# Reading an antibody interface, one replacement at a time

The surface this antibody Fv covers is helical, a mix of hydrophobic and charged side chains on an HRDC domain-containing protein from Paenibacillus. All structures and binding effects here come from computation, not from laboratory measurement.

Target sequence: TGGSSGRRDRSRVRDLSPSAVNETVFEQLRLIRRELAGREHVPSYIIFNDATLREMSVVCPQTEAEMLRVKGVGEVKYRKYGKPFLEFFQNEM

Starting design: VH: EVKLVESGGGLVKPGGSLKLSCAASGFIFAVAHMSWVRQTADKRLEWVASILFVGKIDYSGSVKGRFTISRDIARNILYLQMSSLRSEDTAMYYCARLALGYYYLEYWGQGTLVTVSA VL: DVVVTQTPLSLPVSLGDQASISCRSSQSLLDSFGDNLLEWYLQKPGQSPKLLIYKASNRFSGVPDRFSGSGSGTDFTLKISRVEAEDLGVYYCFQSLHLPLTFGGGTKLEIK

Folding the sequences together gives this model.
């Protein structure tokens, strides 16, 4: 993993092609999802599907407004499950 | 099944130190928020400290500067290092797993008793 | 600091009675998600506390439906529709929105 060098804005500006960084973030998001799904007693895709988590890993949202603009993140799902994912970005990215 | 087991309590003199441990299982510890809460002899409950999975730490004002919360993620252990102990720190100390993304306590351990007495 | 105040301090009941416990917060517990971050715990004699109700009105896993929570903002109530012997102990409300996190002083539910 090469660590994150991305900026926090609505359109992600890439100085490099950081696919290794995106994969590391994606795997952390999948870990959060796995724990949530276990606690909620639902399949993982009920939380957020992989496409949505990959979009999060690209956008790196820092605010509620940014998270709600991520493709696959609607207000209902965000209210139910979004908090630990936003918390991850606010403290790790 | 979630299991939390505290240990390390005992009798200590004022000004002394003690380190509590909480062995955790039944969940992914690396993505868990954890807290210490204590209960005094009069049955009042007091939040002591929290550590979020991202490493953010918060302390109650009564222990800030004297207690340190930490964890060993590889071994699934939560710690509370207590220093400069006072008689008012006498309590049953519980570790707890919080709801993910929140500060409310879903599961509590059995507790470990700390007595601070001359 | 947010103060949460429970009433009554002691609640003597007969088995089968309805019981009601009040918790009032010095500040609103409504978060930006629309959730009221007020919890109820029960500590039975000789045991650690256990979660009953989270986010004001949601029963935690395994909690019987005779327990219900209600309220919003600053005023909250826990009701037990038919008290059973296993329900005896000390009930605590807890606000989980504002640091420092704070518990109510407890309500002892006991047989009269």
């Amino acid at each position: 993993t090469g660590g994150s060098s991305g900026r926090r804005d609505r359109s992600r500006v890439r100085d490099l092609s950081p696919s290794a960084v995106n994969e590391t973030v994606f795997e952390q998001l999948r870990l959060i999802r796995r724990e949530l799904a276990g606690r909620e007693h639902v399949p993982s895709y009920i939380i957020f599907n992989d496409a949505t988590l990959r979009e999060m890993s690209v956008v790196c949202p820092q605010t509620e407004a940014e998270m709600l603009r991520v493709k696959g993140v609607g207000e209902v799902k965000y209210r139910k499950y979004g908090k630990p994912f936003l918390e991850f970005f606010q403290n790790e990215m | 099944e979630v299991k939390l087991v505290e240990s390390g309590g005992g009798l200590v003199k004022p000004g002394g130190s003690l380190k509590l441990s909480c062995a955790a299982s039944g969940f992914i510890f690396a993505v868990a928020h954890m807290s210490w809460v204590r209960q005094t002899a009069d049955k009042r409950l007091e939040w002591v400290a929290s550590i979020l999975f991202v490493g953010k730490i918060d302390y109650s004002g009564s222990v800030k500067g004297r207690f340190t919360i930490s964890r060993d993620i590889a071994r699934n252990i939560l710690y509370l290092q207590m220093s400069s102990l006072r008689s008012e720190d006498t309590a049953m100390y519980y570790c707890a797993r919080l709801a993910l993304g929140y500060y409310y306590l879903e599961y509590w351990g059995q507790g470990t008793l700390v007595t601070v007495s001359a | 600091d947010v103060v949460v105040t429970q009433t009554p301090l002691s609640l003597p009941v007969s088995l089968g009675d309805q019981a009601s416990i009040s918790c009032r917060s010095s500040q609103s517990l409504l978060d930006s998600f629309g959730d009221n971050l007020l919890e109820w715990y029960l500590q039975k004699p000789g045991q650690s506390p256990k979660l009953l109700i989270y986010k004001a009105s949601n029963r935690f896993s395994g909690v019987p439906d005779r327990f219900s929570g209600s309220g919003s903002g600053t005023d909250f109530t826990l009701k037990i529709s038919r008290v059973e012997a296993e329900d005896l102990g000390v009930y605590y409300c807890f606000q989980s929105l504002h640091l420092p996190l704070t518990f109510g002083g407890g309500t002892k539910l006991e047989i009269k």

H: and L: mark the binder's heavy and light chains, and unprefixed residues belong to the target. Numbering runs sequentially along each chain.

## Trial 1: H:Leu100Val

Problem: Does H:Leu100Val favour or disfavour binding?

Solution: It is predicted to disfavour binding strongly. In CDR-H3, H:Leu100 rests against Leu36 and Pro84. Valine is shorter and branches next to the backbone, so it may not reach them, though the variant has no reliable pose to check. The starting design stays.

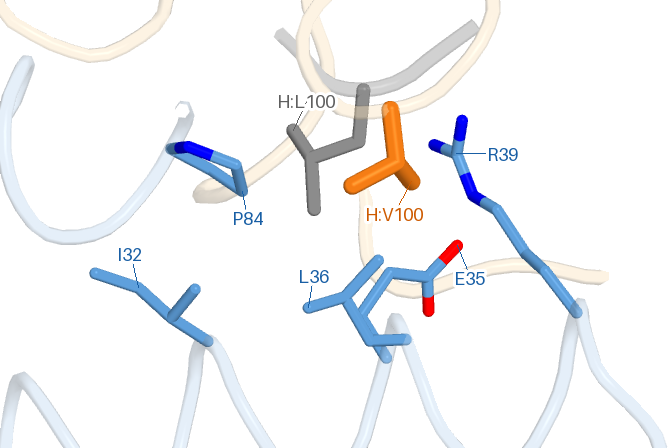
H:Leu100Val, laid onto the earlier pose near Leu36 and Pro84, with the old side chain gray, the new one orange and target residues blue. Throughout, dashed lines are the polar contacts of just the one model drawn; a bond that most other predictions lack is treated as absent in the text.

## Trial 2: H:Phe27Tyr/H:Leu100Tyr

Problem: How should H:Phe27Tyr/H:Leu100Tyr compare with the best design so far?

Solution: Binding is likely much impaired. H:Phe27 in CDR-H1 only grazes Glu35, whereas H:Leu100 sits on hydrophobic surface that may not accommodate a rigid ring with a hydroxyl. The new placement is uncertain, and neither replacement can be blamed alone.

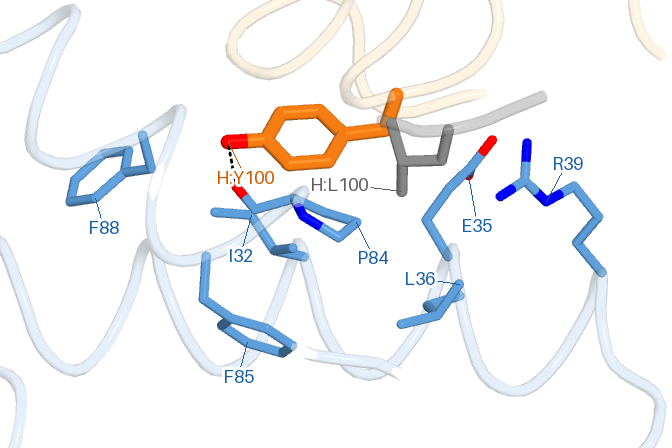
H:Leu100Tyr with Ile32, Leu36, Pro84 and Phe88.

## Trial 3: H:Val31Ala/L:Gly34Phe

Problem: With H:Val31Ala/L:Gly34Phe, would the binder hold the target more firmly?

Solution: No, far less firmly in the prediction. H:Val31 in CDR-H1 lies against Leu31, Ile32 and Glu35, and alanine offers less surface to bury. L:Gly34 has no consistent contact, but phenylalanine could restrict its loop, CDR-L1. Without a trustworthy pose, both explanations are guesses.

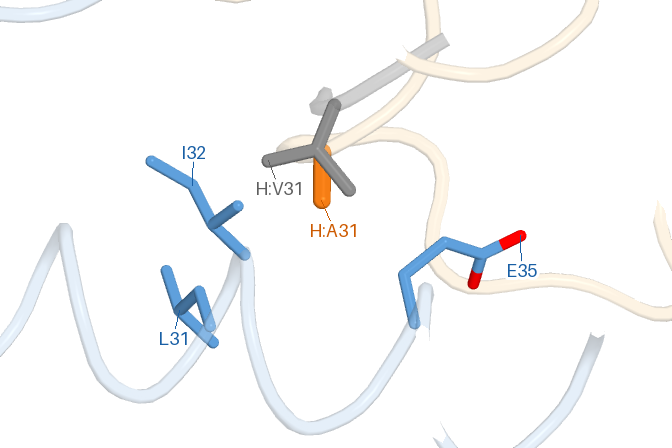
H:Val31Ala beside Leu31, Ile32 and Glu35.

## Trial 4: H:Glu106Asp

Problem: Would switching to H:Glu106Asp improve the design?

Solution: No, it is predicted to be a lateral change. Either acid at this CDR-H3 position forms a salt bridge with Arg39, suggesting that charge matters more than length. H:Ile28 loses touch with Leu31, and glutamate is retained.

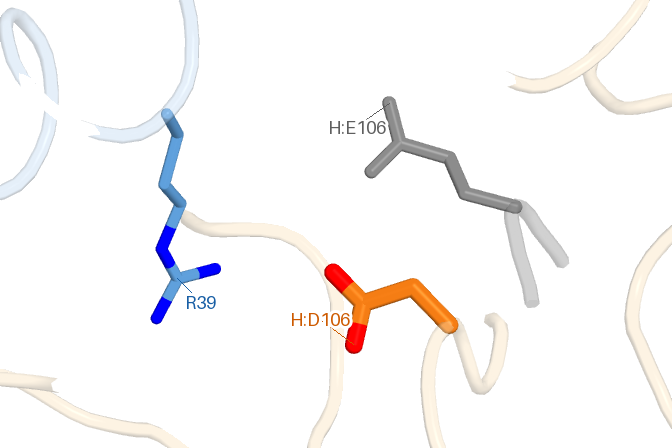
H:Glu106Asp beside Arg39.

## Trial 5: H:Leu52Glu/H:Val54Ile

Problem: Is H:Leu52Glu/H:Val54Ile an upgrade for binding?

Solution: No, it is a large predicted downgrade. In CDR-H2, H:Leu52 skims Glu87, while H:Val54 nestles against Glu87, Asn91 and Glu92. Glutamate might repel Glu87, or isoleucine might crowd a snug fit. No dependable pose emerges to distinguish these.

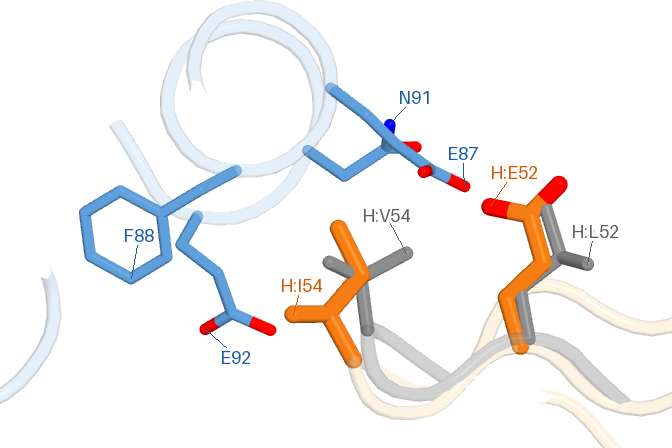
H:Leu52Glu/H:Val54Ile, laid onto the earlier pose near Glu87, Asn91 and Glu92.

## Trial 6: H:Leu100Phe/L:Phe33Leu

Problem: True or false: H:Leu100Phe/L:Phe33Leu makes a weaker binder.

Solution: True, it is predicted to be much weaker, and its position on the target is unresolved. The pair puts a ring where leucine meets Leu36 and Pro84, and removes the CDR-L1 ring lying against Tyr78, Arg79 and Lys83. Both sites stay hydrophobic, so shape is a plausible problem at either.

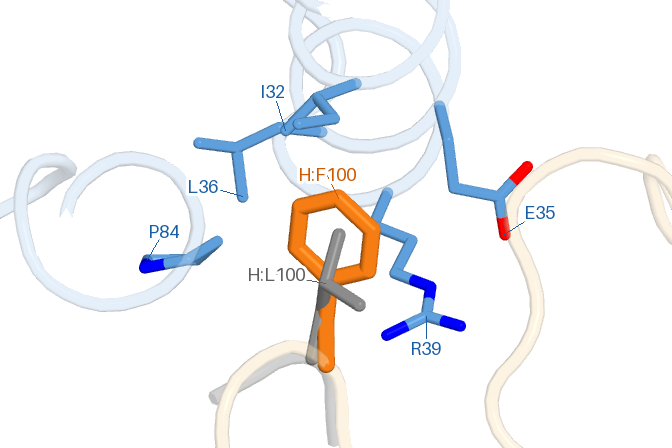
H:Leu100Phe with Ile32, Leu36 and Pro84.

## Trial 7: H:Gly101Arg

Problem: Does H:Gly101Arg help or hinder binding?

Solution: It is expected to hinder binding severely. H:Gly101 in CDR-H3 passes lightly over Lys83, Pro84 and Glu87. Arginine could in principle pair with Glu87, but it may lack room or repel Lys83. The variant yields no convincing pose.

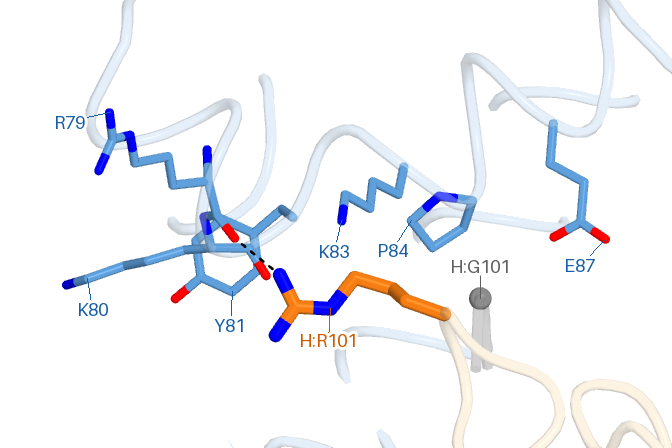
H:Gly101Arg near Lys83, Pro84 and Glu87.

## Trial 8: H:Tyr102Asp

Problem: What is the expected outcome of H:Tyr102Asp?

Solution: Binding is likely improved. The tyrosine in CDR-H3 simply leans on Lys83, whereas aspartate forms a salt bridge with it. Matching the lysine's charge appears more useful than covering it with a ring. This becomes the best design so far.

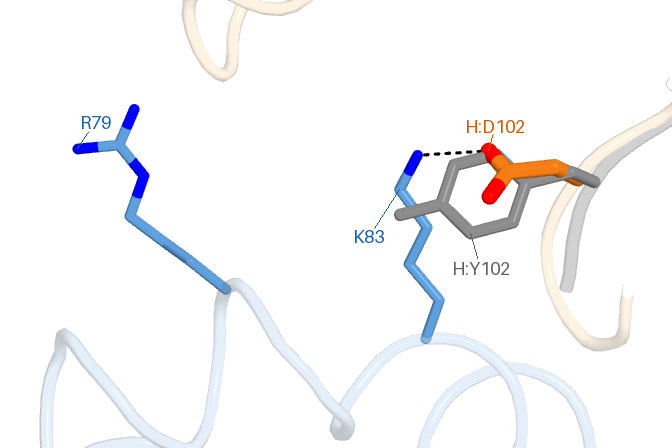
H:Tyr102Asp near Arg79 and Lys83.

## Trial 9: H:Ala30Trp

Problem: Would H:Ala30Trp give the binder a firmer hold?

Solution: No, the predicted hold is far looser. H:Ala30 in CDR-H1 makes no lasting target contact, but that need not mean there is space for tryptophan. Its bulk may disturb the loop or collide with the target, although the pose is too uncertain to say.

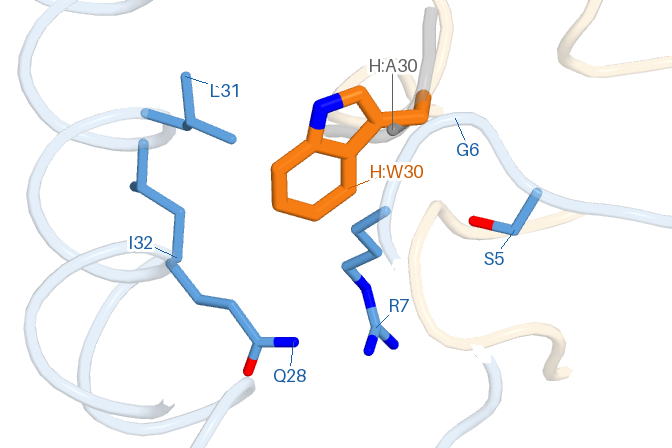
H:Ala30Trp near Gln28, Leu31 and Ile32.

## Trial 10: H:Leu52Phe/H:Phe53Leu

Problem: Would adopting H:Leu52Phe/H:Phe53Leu be an improvement?

Solution: No, it is a predicted setback. H:Phe52 brushes Glu87 just as leucine does, and H:Leu53 keeps the phenylalanine's contacts with Ile32 and Phe88. The smaller side chain may cover that patch less fully, but the unchanged contacts do not explain the loss.

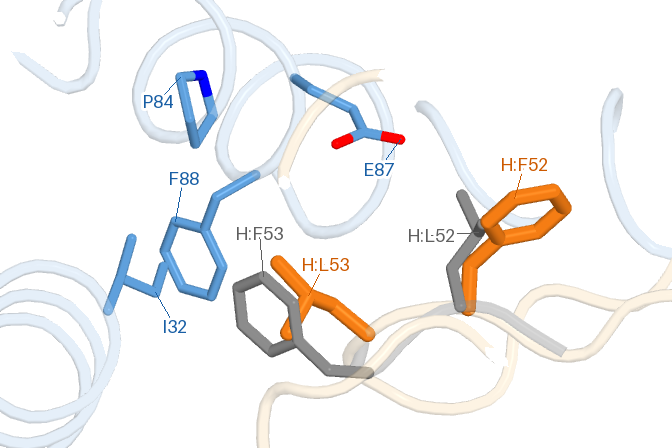
H:Leu52Phe/H:Phe53Leu near Ile32, Glu87 and Phe88, with the old binder laid onto the new pose.

## Trial 11: H:His33Lys/H:Ala99Leu

Problem: Does H:His33Lys/H:Ala99Leu upgrade the best design so far?

Solution: No, it is a computed downgrade. In CDR-H1, lysine turns histidine's hydrogen bond with Glu87 into a salt bridge. In CDR-H3, leucine presses on Arg39, which alanine scarcely reaches. Other contacts appear at Glu87 and Asn91.

However, H:Arg97 stops packing against Arg39, H:Leu98 loses its backbone hydrogen bond to that residue, and H:Leu100 leaves Leu36. These losses along CDR-H3 may outweigh the gains.

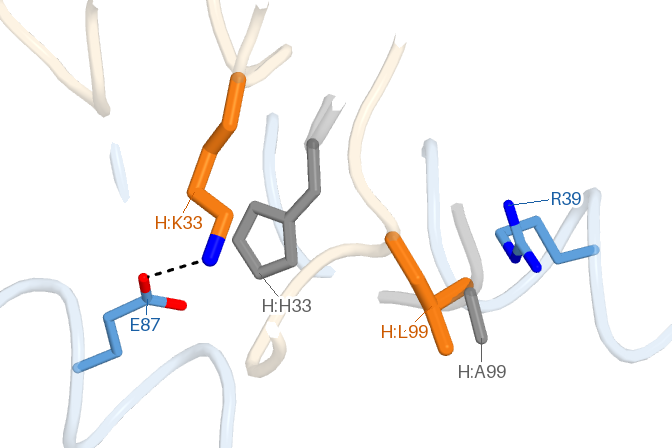
H:His33Lys/H:Ala99Leu with Arg39 and Glu87.

## Trial 12: H:Ala30Val/H:His33Asn

Problem: True or false: H:Ala30Val/H:His33Asn weakens binding.

Solution: True, and the predicted drop is large. Valine gains only a glancing contact with Leu31, while asparagine fails to keep histidine's hydrogen bond to Glu87. Leaving that acid without its partner may be costly, though valine could also contribute.

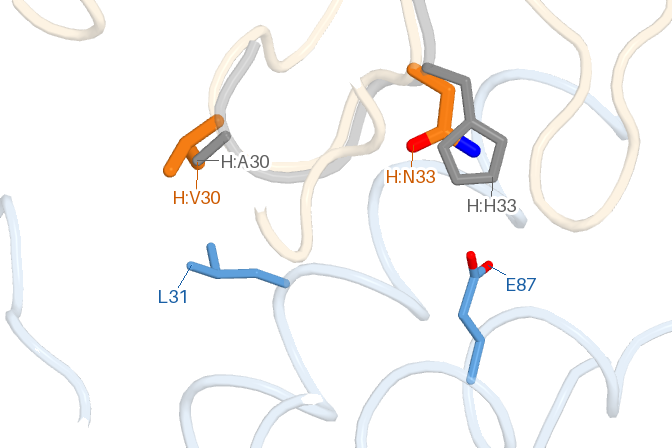
H:Ala30Val/H:His33Asn with Leu31 and Glu87.

## Trial 13: H:His33Asp/H:Leu52Arg

Problem: Does H:His33Asp/H:Leu52Arg favour or disfavour binding?

Solution: It is predicted to favour binding strongly. Where leucine hardly reaches Glu87, H:Arg52 lies against it and forms a salt bridge. Aspartate gives up histidine's hydrogen bond and brings a like charge near Glu87. Elsewhere, L:Phe33 gains contact with Glu64, and L:Asp35 pairs with Arg79.

Arginine plausibly takes over as the partner of Glu87, but neither replacement is tested alone. Both are carried forward.

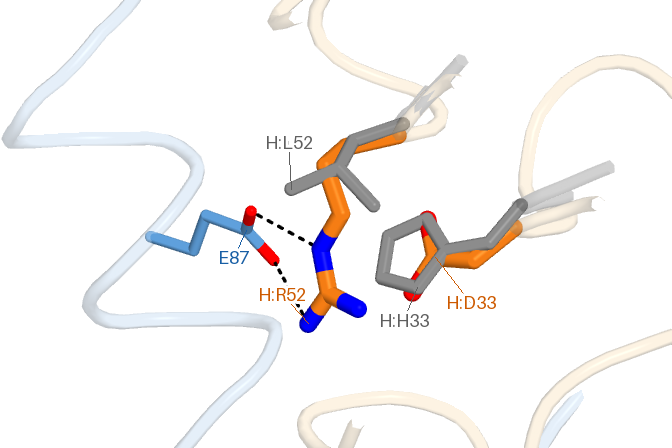
H:His33Asp/H:Leu52Arg beside Glu87.

## Trial 14: H:Leu100Met/L:Phe33Tyr

Problem: How should H:Leu100Met/L:Phe33Tyr fare against the best design so far?

Solution: Binding is likely improved. Methionine keeps Leu36 and Pro84 and also reaches Glu35 and Arg39, perhaps because its unbranched chain can follow the surface. L:Tyr33 preserves the ring's contacts with Glu64 and Tyr78 and the backbone hydrogen bond to Arg79. It adds contact with Lys83 and a hydrogen bond to Tyr78.

H:Arg52 loses its packing against Glu87 but keeps the salt bridge. Either replacement could supply the gain, and both are kept.

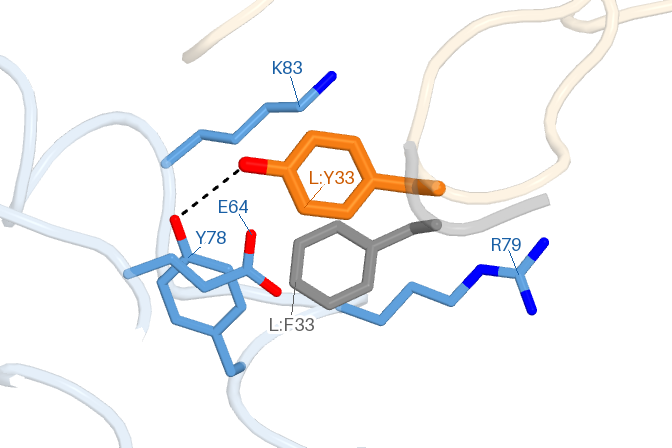
L:Phe33Tyr among Glu64, Tyr78, Arg79 and Lys83.

## Trial 15: H:Met100Phe/H:Gly101Ala

Problem: Would the binder grip more firmly with H:Met100Phe/H:Gly101Ala?

Solution: No, much less firmly, as modelled. Phenylalanine keeps methionine's contacts and adds Ile32, while alanine settles against Lys83 and Pro84, which glycine only skirts. H:Phe53, however, loses Pro84. The added bulk may displace it or strain CDR-H3, so touching more residues need not mean fitting better.

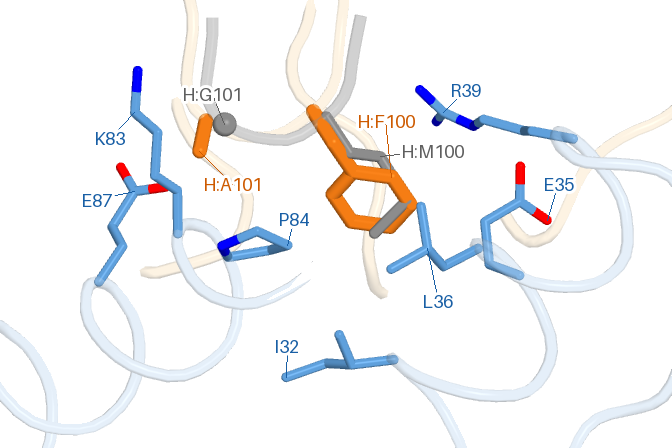
H:Met100Phe/H:Gly101Ala near Ile32, Leu36, Lys83 and Pro84.

## Trial 16: H:Ile28Leu

Problem: Would exchanging the best design so far for H:Ile28Leu improve it?

Solution: No, the prediction is a lateral change. Leucine in CDR-H1 retains the packing against Leu31 and Glu35 and the backbone hydrogen bond to Glu35. It drops Arg34, apparently at little cost. Isoleucine stays.

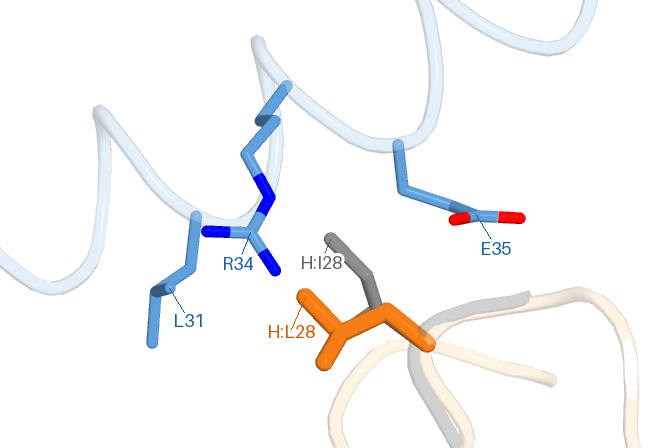
H:Ile28Leu beside Leu31, Arg34 and Glu35.

## Trial 17: H:Val31Tyr/L:Asp35Glu

Problem: Is H:Val31Tyr/L:Asp35Glu a step up for binding?

Solution: No, it is a steep predicted downgrade. Tyrosine keeps Leu31 and Ile32, loses Glu35, and reaches Gly6, hydrogen bonding to its backbone. In CDR-L1, glutamate preserves the salt bridge with Arg79.

L:Tyr33 gains a hydrogen bond to Glu64, but H:Ile28 loses Leu31 and H:Val54 loses Glu92. The large ring may shift the binder, though the longer acid cannot be ruled out.

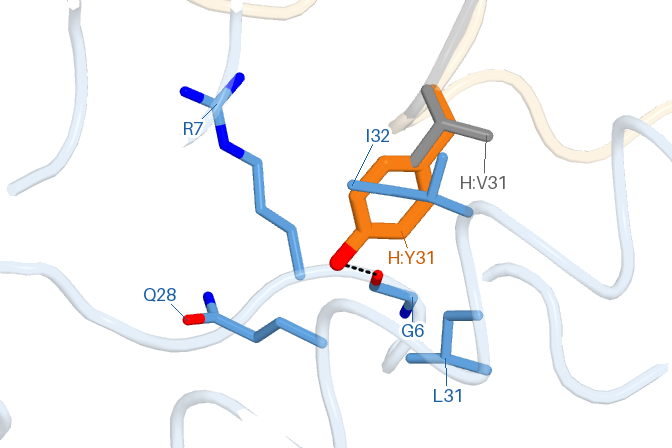
H:Val31Tyr near Gly6, Leu31 and Ile32, with the old binder laid onto the new pose.

## Trial 18: H:Phe53Ile/H:Leu98Arg

Problem: True or false: H:Phe53Ile/H:Leu98Arg makes the binder weaker.

Solution: True, much weaker by prediction. Phenylalanine spans Ile32, Pro84 and Phe88, whereas isoleucine keeps only Ile32. Arginine preserves the backbone hydrogen bond to Arg39 but adds positive charge nearby.

Neighbours rearrange: H:Val54 trades Glu87 for Phe88, contacts appear at Asn91 and Lys83, H:Ile28 loses Leu31, and L:Tyr33 loses Glu64. Poorer hydrophobic coverage is a plausible cause, but the pair does not isolate it.

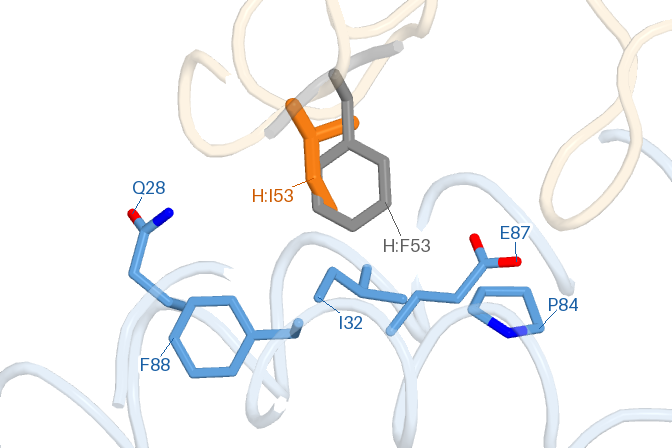
H:Phe53Ile near Ile32, Pro84 and Phe88.

## The best design and what the target favours

The best design overall comes from trial 14 and carries H:His33Asp/H:Leu52Arg/H:Leu100Met/H:Tyr102Asp/L:Phe33Tyr. Its modelled interface is confident, and it is predicted to bind far better than the starting design.

Final design: VH: EVKLVESGGGLVKPGGSLKLSCAASGFIFAVADMSWVRQTADKRLEWVASIRFVGKIDYSGSVKGRFTISRDIARNILYLQMSSLRSEDTAMYYCARLAMGDYYLEYWGQGTLVTVSA VL: DVVVTQTPLSLPVSLGDQASISCRSSQSLLDSYGDNLLEWYLQKPGQSPKLLIYKASNRFSGVPDRFSGSGSGTDFTLKISRVEAEDLGVYYCFQSLHLPLTFGGGTKLEIK

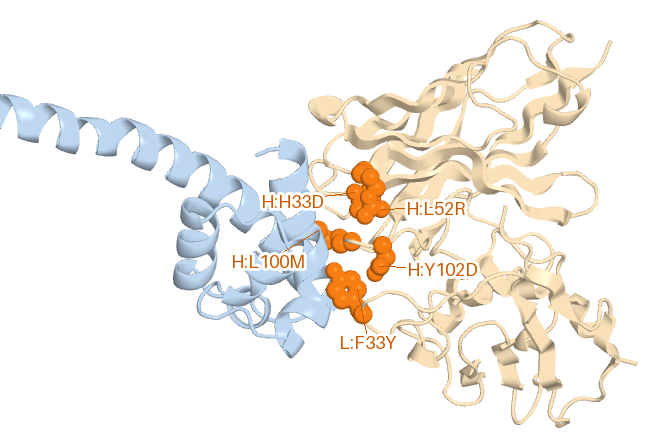
The final complex, with the target pale blue, the binder pale orange and side chains that differ from the start as orange spheres.

At the hydrophobic centre, the predictions favour closely matched shapes: compact H:Val31 against Leu31 and Ile32, aromatic H:Phe53 across Ile32, Pro84 and Phe88, and flexible H:Met100 over Leu36 and Pro84. Isoleucine and leucine serve about equally at H:28, while H:Val54 covers Glu87, Asn91 and Glu92.

Around that centre, they favour complementary charges: H:Asp102 for Lys83, either acid at H:106 for Arg39, L:Asp35 for Arg79, and H:Arg97 for Glu35. Glu87 is best served by H:Arg52, introduced together with H:Asp33. L:Tyr33 supplies a ring and a hydrogen bond at Tyr78, and the backbone of H:Leu98 holds Arg39.

The predictions argue against valine at H:100 and large side chains at H:30 or H:101. With less certainty, because these replacements come in pairs, they also discourage rings at H:100, resizing H:Val31, shrinking H:Phe53, and leaving Glu87 without a partner.